# Fitting a helical minibinder to an N-acetyltransferase domain

How does a binder grip a surface where small alanines lie among long polar and charged side chains? Alanine offers little to bury, while polar groups give up water at a cost unless they find new partners. This is the problem posed by a largely helical site on a bacterial N-acetyltransferase domain-containing protein.

Target sequence: MDETITCTWRDPLTDEEMVGLVRSHGGDAVAGWWDKVRTHSLGWVAARDGDGLLVGFVNVAWDGQDHAFLLDTKTRGSHQHRGIGTAVVQVAAAHARAAGCEWLHVDFEPHLRDFYFTACGFRPTDAGLIHLHSTP

Starting minibinder, 71 residues: MSSFAERLAERAREASKELGPEVISRVVSAIEQFYARRVANADDDDDLEVIEDNAFRLFESIIADKRRRAQ

Structure prediction before any mutation:
């Protein structure tokens, strides 16, 4: 039996929990990062297993009106490929819609096309990025 | 007789008394979209009753969030 995964909007989480999630898949964890980002968030989704371990996360930033932005989708390394990423995104989209947003935006690396367009239902559109930090 | 849509409509009617029909209309739309996406992603082994239960838990989660922000 798979463990029950519970997704909760705006579920309180600690800096230690966020650091642990980021490090679980080899990312560079910066203490305090979430506390700063959260002040600009419409909300976020925390996914937890039956023991309460943070296993998934996504942040939703917004402009206060029509536009929400899906950022920082994370799934714990030990829990990959269990549909947790899709679950946190779908719960986030439902909350953004309920908040009155017209559009939920996302951008991602090319290998995630099937995840976002097929599993999560995002409509393809033109998008762009300017990298604001100079490379060495 | 009690389809997902009928159960959602009944719960929405109850919630509308507390939070207003415009707010609840948006929540219902969000739940319908969530449910439709989950069903579209379901394979033959998935249990529709579980999908429905998840949609109702999400409805209640959104309502609870709305109550908190209204206070």
């Amino acid at each position: 039996m798979d463990e029950t995964i519970t997704c909760t909007w705006r579920d309180p989480l600690t800096d230690e929990e966020m650091v642990g999630l980021v490090r679980s898949h080899g990312g560079d964890a910066v203490a305090g990062w979430w506390d700063k980002v959260r002040t600009h968030s419409l909300g976020w989704v925390a996914a937890r297993d039956g023991d309460g371990l943070l296993v998934g996360f996504v942040n939703v930033a917004w402009d206060g009106q029509d536009h929400a932005f899906l950022l920082d989708t994370k799934t714990r390394g030990s829990h990959q490929h269990r549909g947790i990423g899709t679950a946190v995104v779908q719960v986030a989209a439902a909350h953004a819609r309920a908040a009155g947003c017209e559009w939920l935006h996302v951008d991602f690396e090319p290998h995630l096309r099937d995840f976002y367009f097929t599993a999560c239902g995002f409509r393809p559109t033109d998008a762009g990025l300017i990298h604001l930090h100079s490379t060495p | 007789m009690s389809s997902f849509a009928e159960r959602l409509a009944e719960r929405a009617r109850e919630a509308s008394k507390e939070l207003g029909p415009e707010v609840i209309s948006r929540v219902v739309s969000a739940i319908e979209q969530f449910y439709a996406r989950r069903v579209a992603n379901a394979d033959d082994d998935d249990d529709l009753e579980v999908i429905e239960d998840n949609a109702f838990r999400l409805f209640e989660s959104i309502i609870a969030d709305k109550r908190r922000r209204a206070q």

All structures and outcomes here come from computation, and none from experiment. Each candidate carries one or more swaps in the binder and is compared with the parent sequence, the best design so far.

## Helices 2 and 3 across the target's alanines

With R26K+Q33R+S61A in place, predicted binding is weaker than for the parent sequence. In the parent, binder Arg26 hydrogen-bonds to the backbone of target Ala98, and binder Gln33 rests against target Arg97. The candidate has no reliable pose, so we can only suspect that lysine replaces Arg26 poorly or that the new arginine repels Arg97.

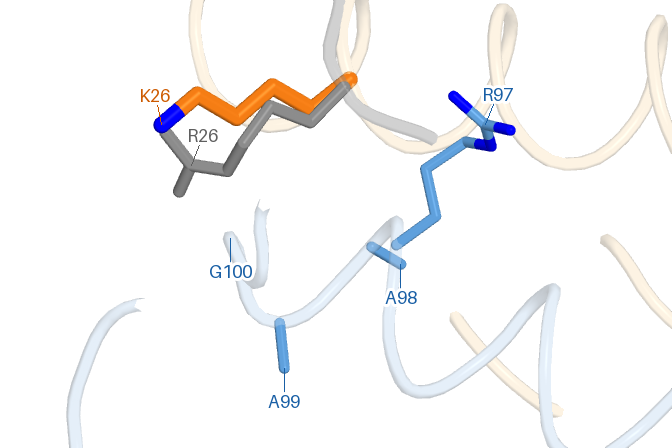
R26K beside target Arg97, Ala98, Ala99 and Gly100, with the old side chain in gray, the new one in orange and target residues in blue. Here and below, any dashes link polar atoms that lie close in one sampled model; the text counts only contacts that most of the models share.

R26H+A30S+L58F may render the binder less potent than the parent, the prediction suggests. Binder Ala30 ordinarily nestles among target Ala94, Arg97 and Ala98, and binder Leu58 meets Ala94. Larger side chains could crowd this patch, and histidine lacks the reach of Arg26, but the new complex is too uncertain to assign blame.

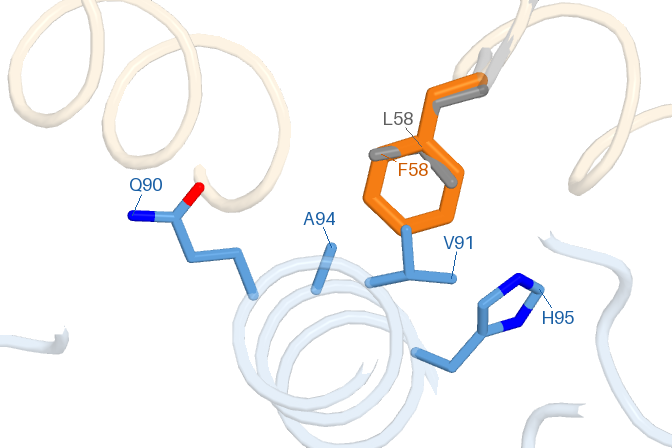
L58F, laid onto the earlier design's pose, near target Gln90, Val91, Ala94 and His95.

Next is Q33E. This candidate is predicted to bind about as strongly as the parent, which stays. Glutamate might be expected to pair with target Arg97, yet it loses the glutamine's contact and finds no lasting partner. Opposite charges nearby do not guarantee a salt bridge.

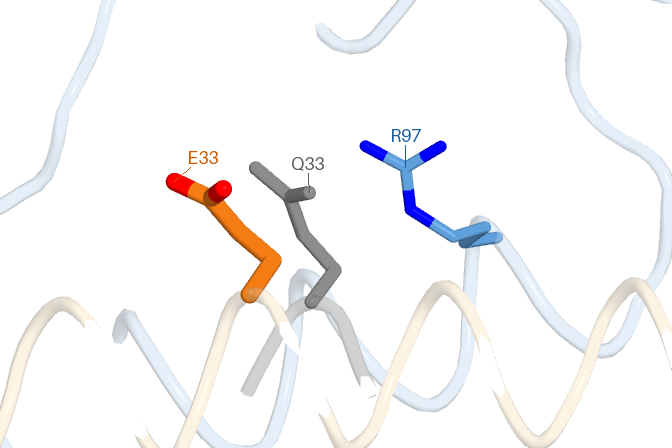
Q33E and target Arg97.

The binder with A30N+R38Y+R69K is expected to bind about as avidly as the parent. The pose shifts: binder Asn30 hydrogen-bonds to target Arg97 and the Ala94 backbone, and binder Tyr38 reaches target Ala87. Meanwhile, target Arg10 loses its contact with binder position 69 and its salt bridge to binder Asp65. Gains and losses may cancel, and the swaps are not kept.

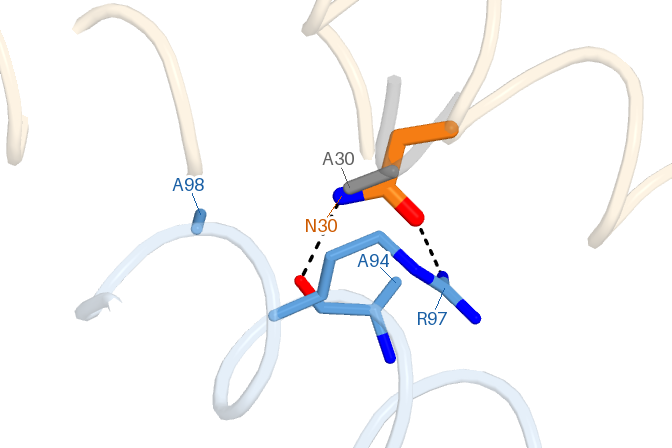
A30N among target Ala94, Arg97 and Ala98.

With Q33L+R69I, computed binding comes out weaker than for the parent. Binder Gln33 and Arg69 lie against target Arg97 and Arg10, respectively. Isoleucine removes a close pairing of positive charges, but any relief is apparently outweighed. No dependable pose emerges to show why.

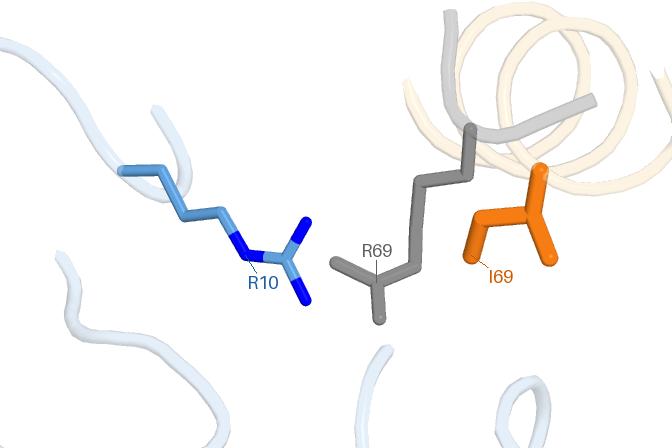
R69I and target Arg10.

With V27W+R38N+D65I in place, modelled binding is weaker than for the parent. Binder Val27 and Arg38 only graze the target, whereas Asp65 forms the salt bridge to target Arg10. Losing that polar group or adding a bulky tryptophan near target Ala98 could be responsible, though the candidate's placement is unresolved.

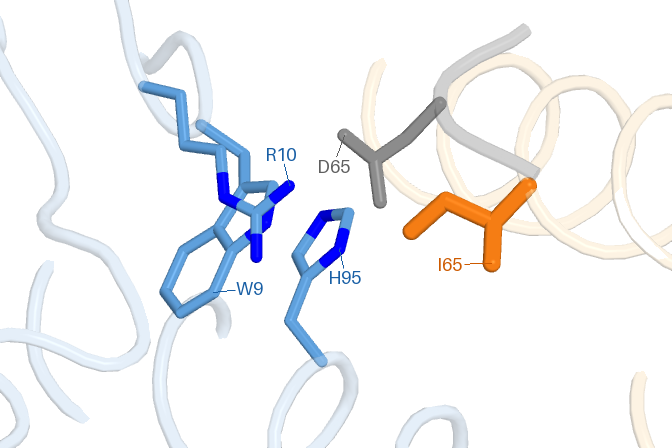
D65I near target Trp9, Arg10 and His95.

I62V is predicted to make the binder less potent than the parent. Binder Ile62, on helix 3, fits against target Ala94, His95 and Ala98. Valine is just one carbon smaller, yet the binder can no longer be placed with confidence. Against short alanines, the binder probably has to supply the reach itself.

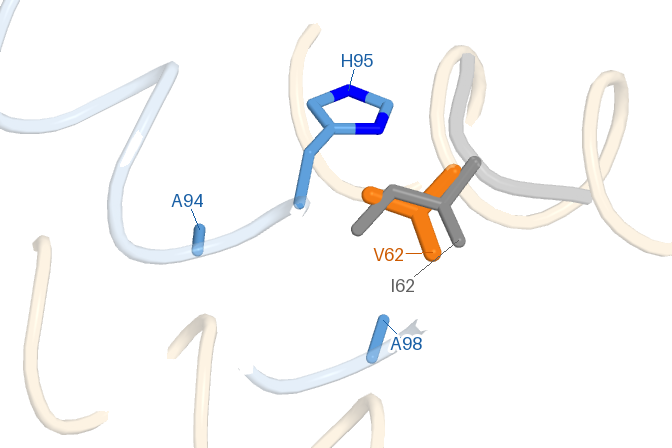
I62V facing target Ala94, His95 and Ala98.

## Along helix 2, from target Arg97 to Gln90

Now consider S29D. This candidate is predicted to bind more strongly than the parent. Binder Ser29 only brushes target Arg97, while aspartate lies against it and forms a salt bridge. Binder Asn41 also gains packing against target Ala119. Position 29 seems to aim a carboxylate at the arginine better than position 33 does. S29D joins the parent sequence.

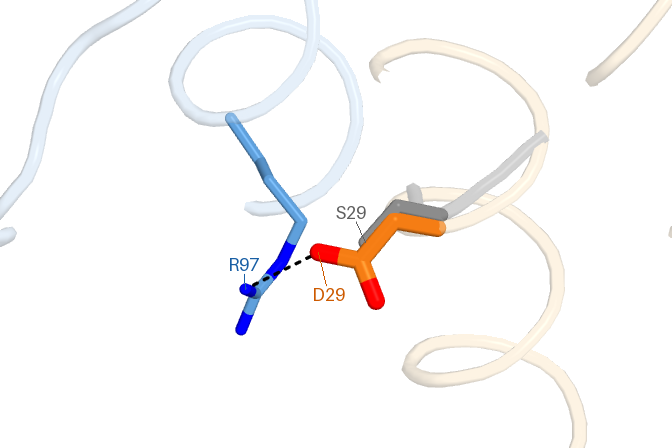
S29D and target Arg97.

The binder with S16E+R38Q should, by prediction, bind more avidly than the parent. Binder Arg38 leans on target Gln90, and its replacement hydrogen-bonds to it, as two amides readily can. That bond is a plausible cause, but binder position 16, which has no stable target contact either way, could contribute indirectly. Both swaps are carried forward.

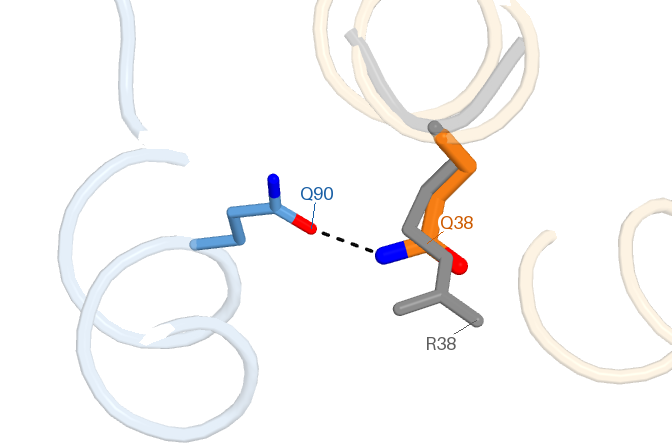
R38Q and target Gln90.

With A36G+R37F+R68E, computed binding comes out weaker than for the parent. Binder Phe37 spreads over target Gln90, Ala119, Cys120 and Gly121, but cannot make the arginine's hydrogen bond to the Thr118 backbone. Binder Asn41 also loses its bond to the Ala119 backbone. Broader packing may be a poor exchange for these bonds. Binder positions 36 and 68 hold no steady contact, although glycine could loosen helix 2.

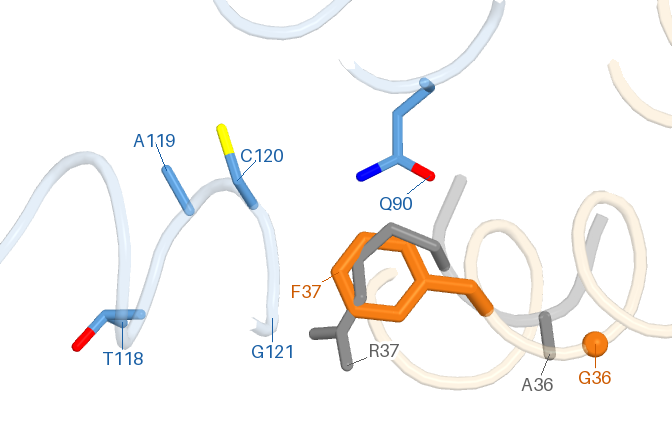
R37F and A36G near target Gln90, Thr118, Ala119, Cys120 and Gly121.

## The loop and helix 1

With D45G in place, predicted binding is about the same as for the parent. Neither aspartate nor glycine at this binder loop position engages the target steadily, which probably explains the indifference. The parent keeps Asp45.

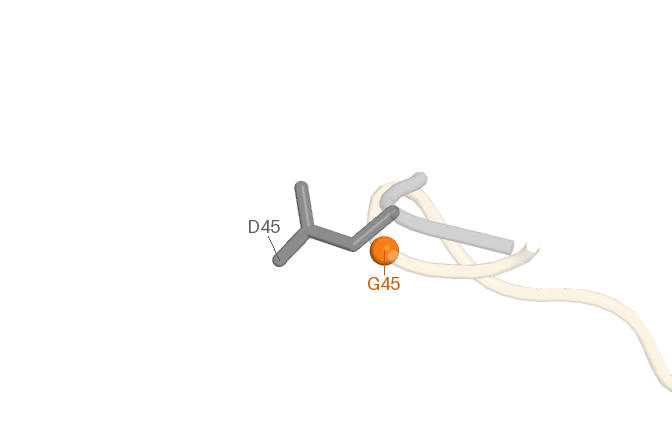
D45G, with no target residue close enough to be drawn.

R13A may leave the binder about as potent as the parent, according to the model. This helix 1 position has no persistent target contact before or after. Binder Asp29 picks up packing against target Arg97 without evident benefit, and the parent is unchanged.

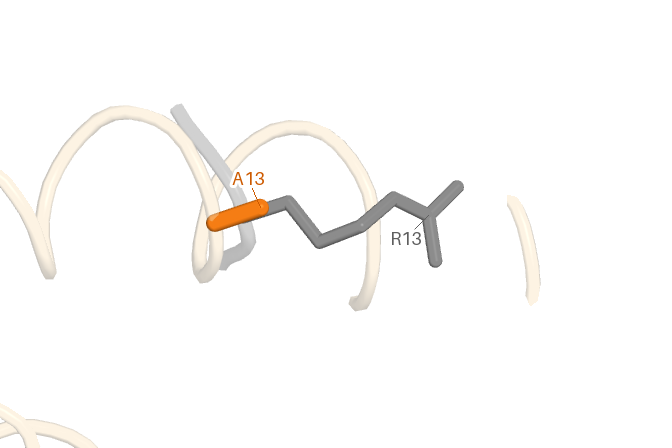
R13A, with no target residue near enough to appear.

## Helix 3 and its neighbours on helix 2

The next swap is D65L. This candidate is predicted to bind more weakly than the parent. Leucine gives up the salt bridge and merely skims target Trp9, Arg10 and His95. Binder Leu58 and Ile62 also lose their packing against target Ala94, as does binder Lys66 against target Ala98. A polar partner for this patch may help seat helix 3.

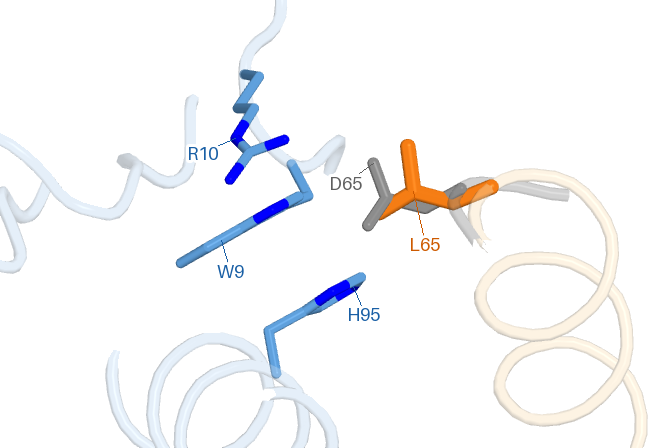
D65L near target Trp9, Arg10 and His95.

The binder with K66L is expected to bind about as avidly as the parent. Binder Lys66 touches target Ala98 and hydrogen-bonds to its backbone; leucine does neither, while binder Asp29 gains packing against target Arg97. The lysine's bond therefore appears dispensable, though the swap is not adopted.

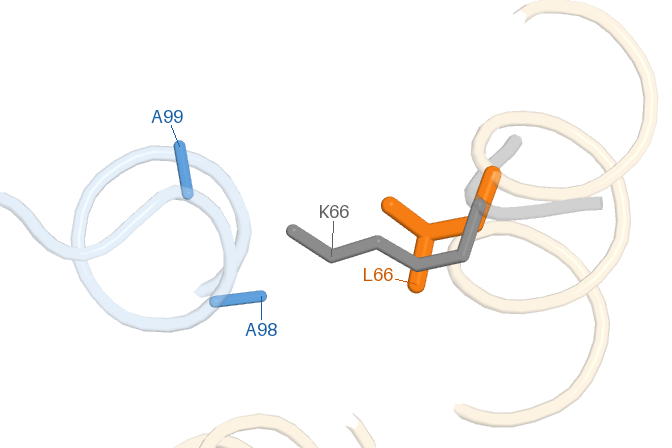
K66L beside target Ala98 and Ala99.

With F34W+L58D, computed binding comes out far weaker than for the parent. Binder Phe34 and Leu58 normally cover target Gln90 and Ala94, respectively. Aspartate would put a charge against a methyl group, and tryptophan may be too large. Without a trustworthy pose, either or both could be the cause.

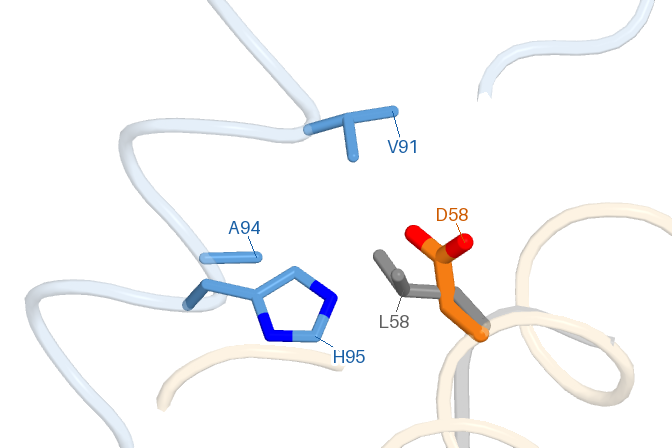
L58D, laid onto the earlier design's pose, near target Val91, Ala94 and His95.

With R13A+F34Y+K66E in place, predicted binding is far stronger than for the parent, and all three swaps are kept. Binder Tyr34 lies on target Gln90 as phenylalanine does, Glu66 sits only loosely by target Ala98 and Ala99, and Ala13 has no stable contact. Helix 3 changes partners: binder Ser61 hydrogen-bonds to target His95, and binder Asp65 trades its salt bridge for a hydrogen bond to target Trp9. Binder Arg68 replaces Arg69 as the positive charge near target Arg10.

R13A alone makes little difference, which points toward F34Y, K66E or the combination. Glutamate might suit a site bearing arginines, but the direct contacts do not explain the size of the gain.

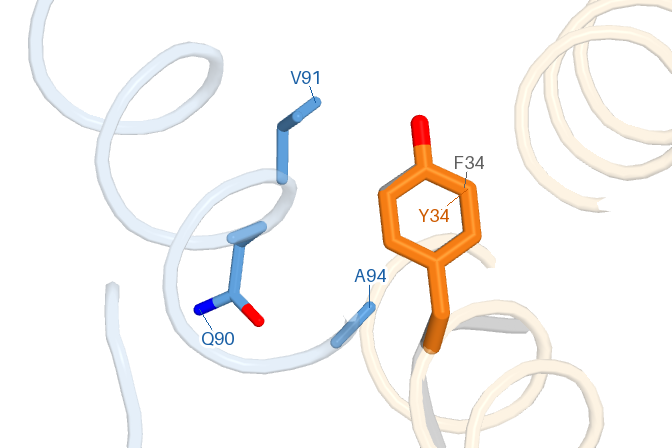
F34Y beside target Gln90, Val91 and Ala94.

Q33L+Y34N+R68Y is predicted to render the binder far less potent than the parent. Binder Leu33 still meets target Arg97, but Asn34 and Tyr68 scarcely reach target Gln90 and Arg10. Although binder Asp65 regains its salt bridge, helix 2 loses the Asp29 salt bridge, the packing of Arg37 against target Gln90 and the bond from Asn41 to target Ala119. Removing the ring at position 34 may unseat this helix, but that swap is not tested alone.

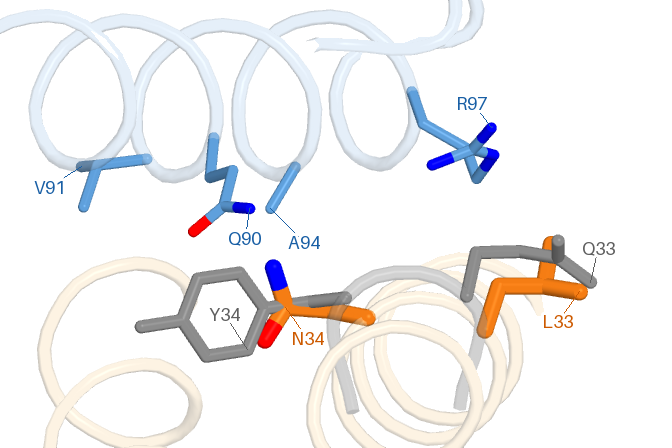
Y34N and Q33L near target Gln90, Val91, Ala94 and Arg97.

Now take R26L. This candidate is predicted to bind far more weakly than the parent. Leucine still touches target Ala98, but its side chain cannot hydrogen-bond to the backbone there. Binder Ser61 and Asp65 also lose their bonds to target His95 and Trp9, with Asp65 returning to target Arg10. This single swap suggests that Arg26 helps position the wider interface.

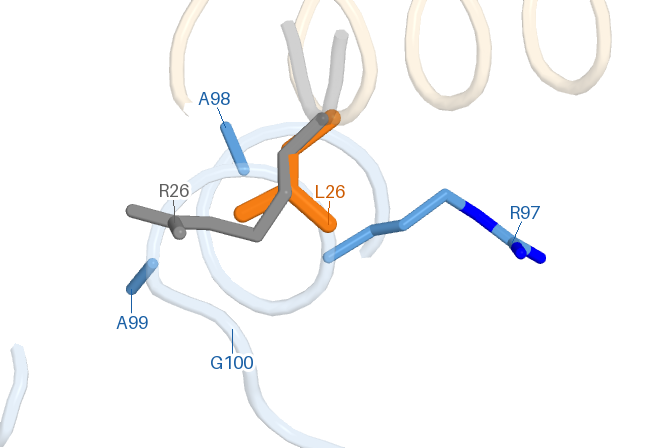
R26L beside target Arg97, Ala98, Ala99 and Gly100.

## The whole interface

The best design carries R13A+S16E+S29D+F34Y+R38Q+K66E. It is predicted to bind far more strongly than the starting design, and its interface is modelled with confidence.

Final sequence: MSSFAERLAERAAEAEKELGPEVISRVVDAIEQYYARQVANADDDDDLEVIEDNAFRLFESIIADERRRAQ

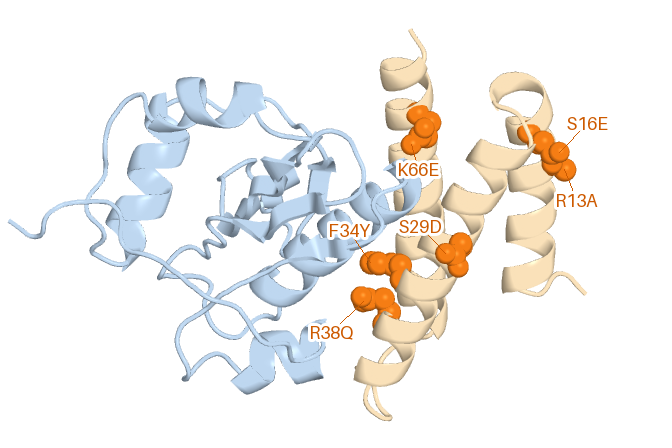
The final complex, with the target in pale blue, the binder in pale orange and side chains that differ from the start as orange spheres.

The predictions favor a closely fitted nonpolar centre, with the binder's small Ala30 and larger Leu58 and Ile62 covering the patch around target Ala94 and Ala98. Beside it, they favor a ring at binder position 34 against target Gln90, tyrosine in the best design. Among these positions, only Ile62 is supported by a single swap.

Around that centre, they favor well-aimed polar groups: binder Arg26 for the target's Ala98 backbone, Asp29 for target Arg97, and Asp65 for target Trp9 or Arg10. The best design also bonds binder Arg37 and Asn41 to the target backbone at Thr118 and Ala119, and binder Ser61 to target His95.

The predictions argue against shortening Ile62 or putting leucine at binder positions 26 and 65. Less directly, through combined swaps, they discourage a charge at 58, a small polar residue at 34 and phenylalanine at 37.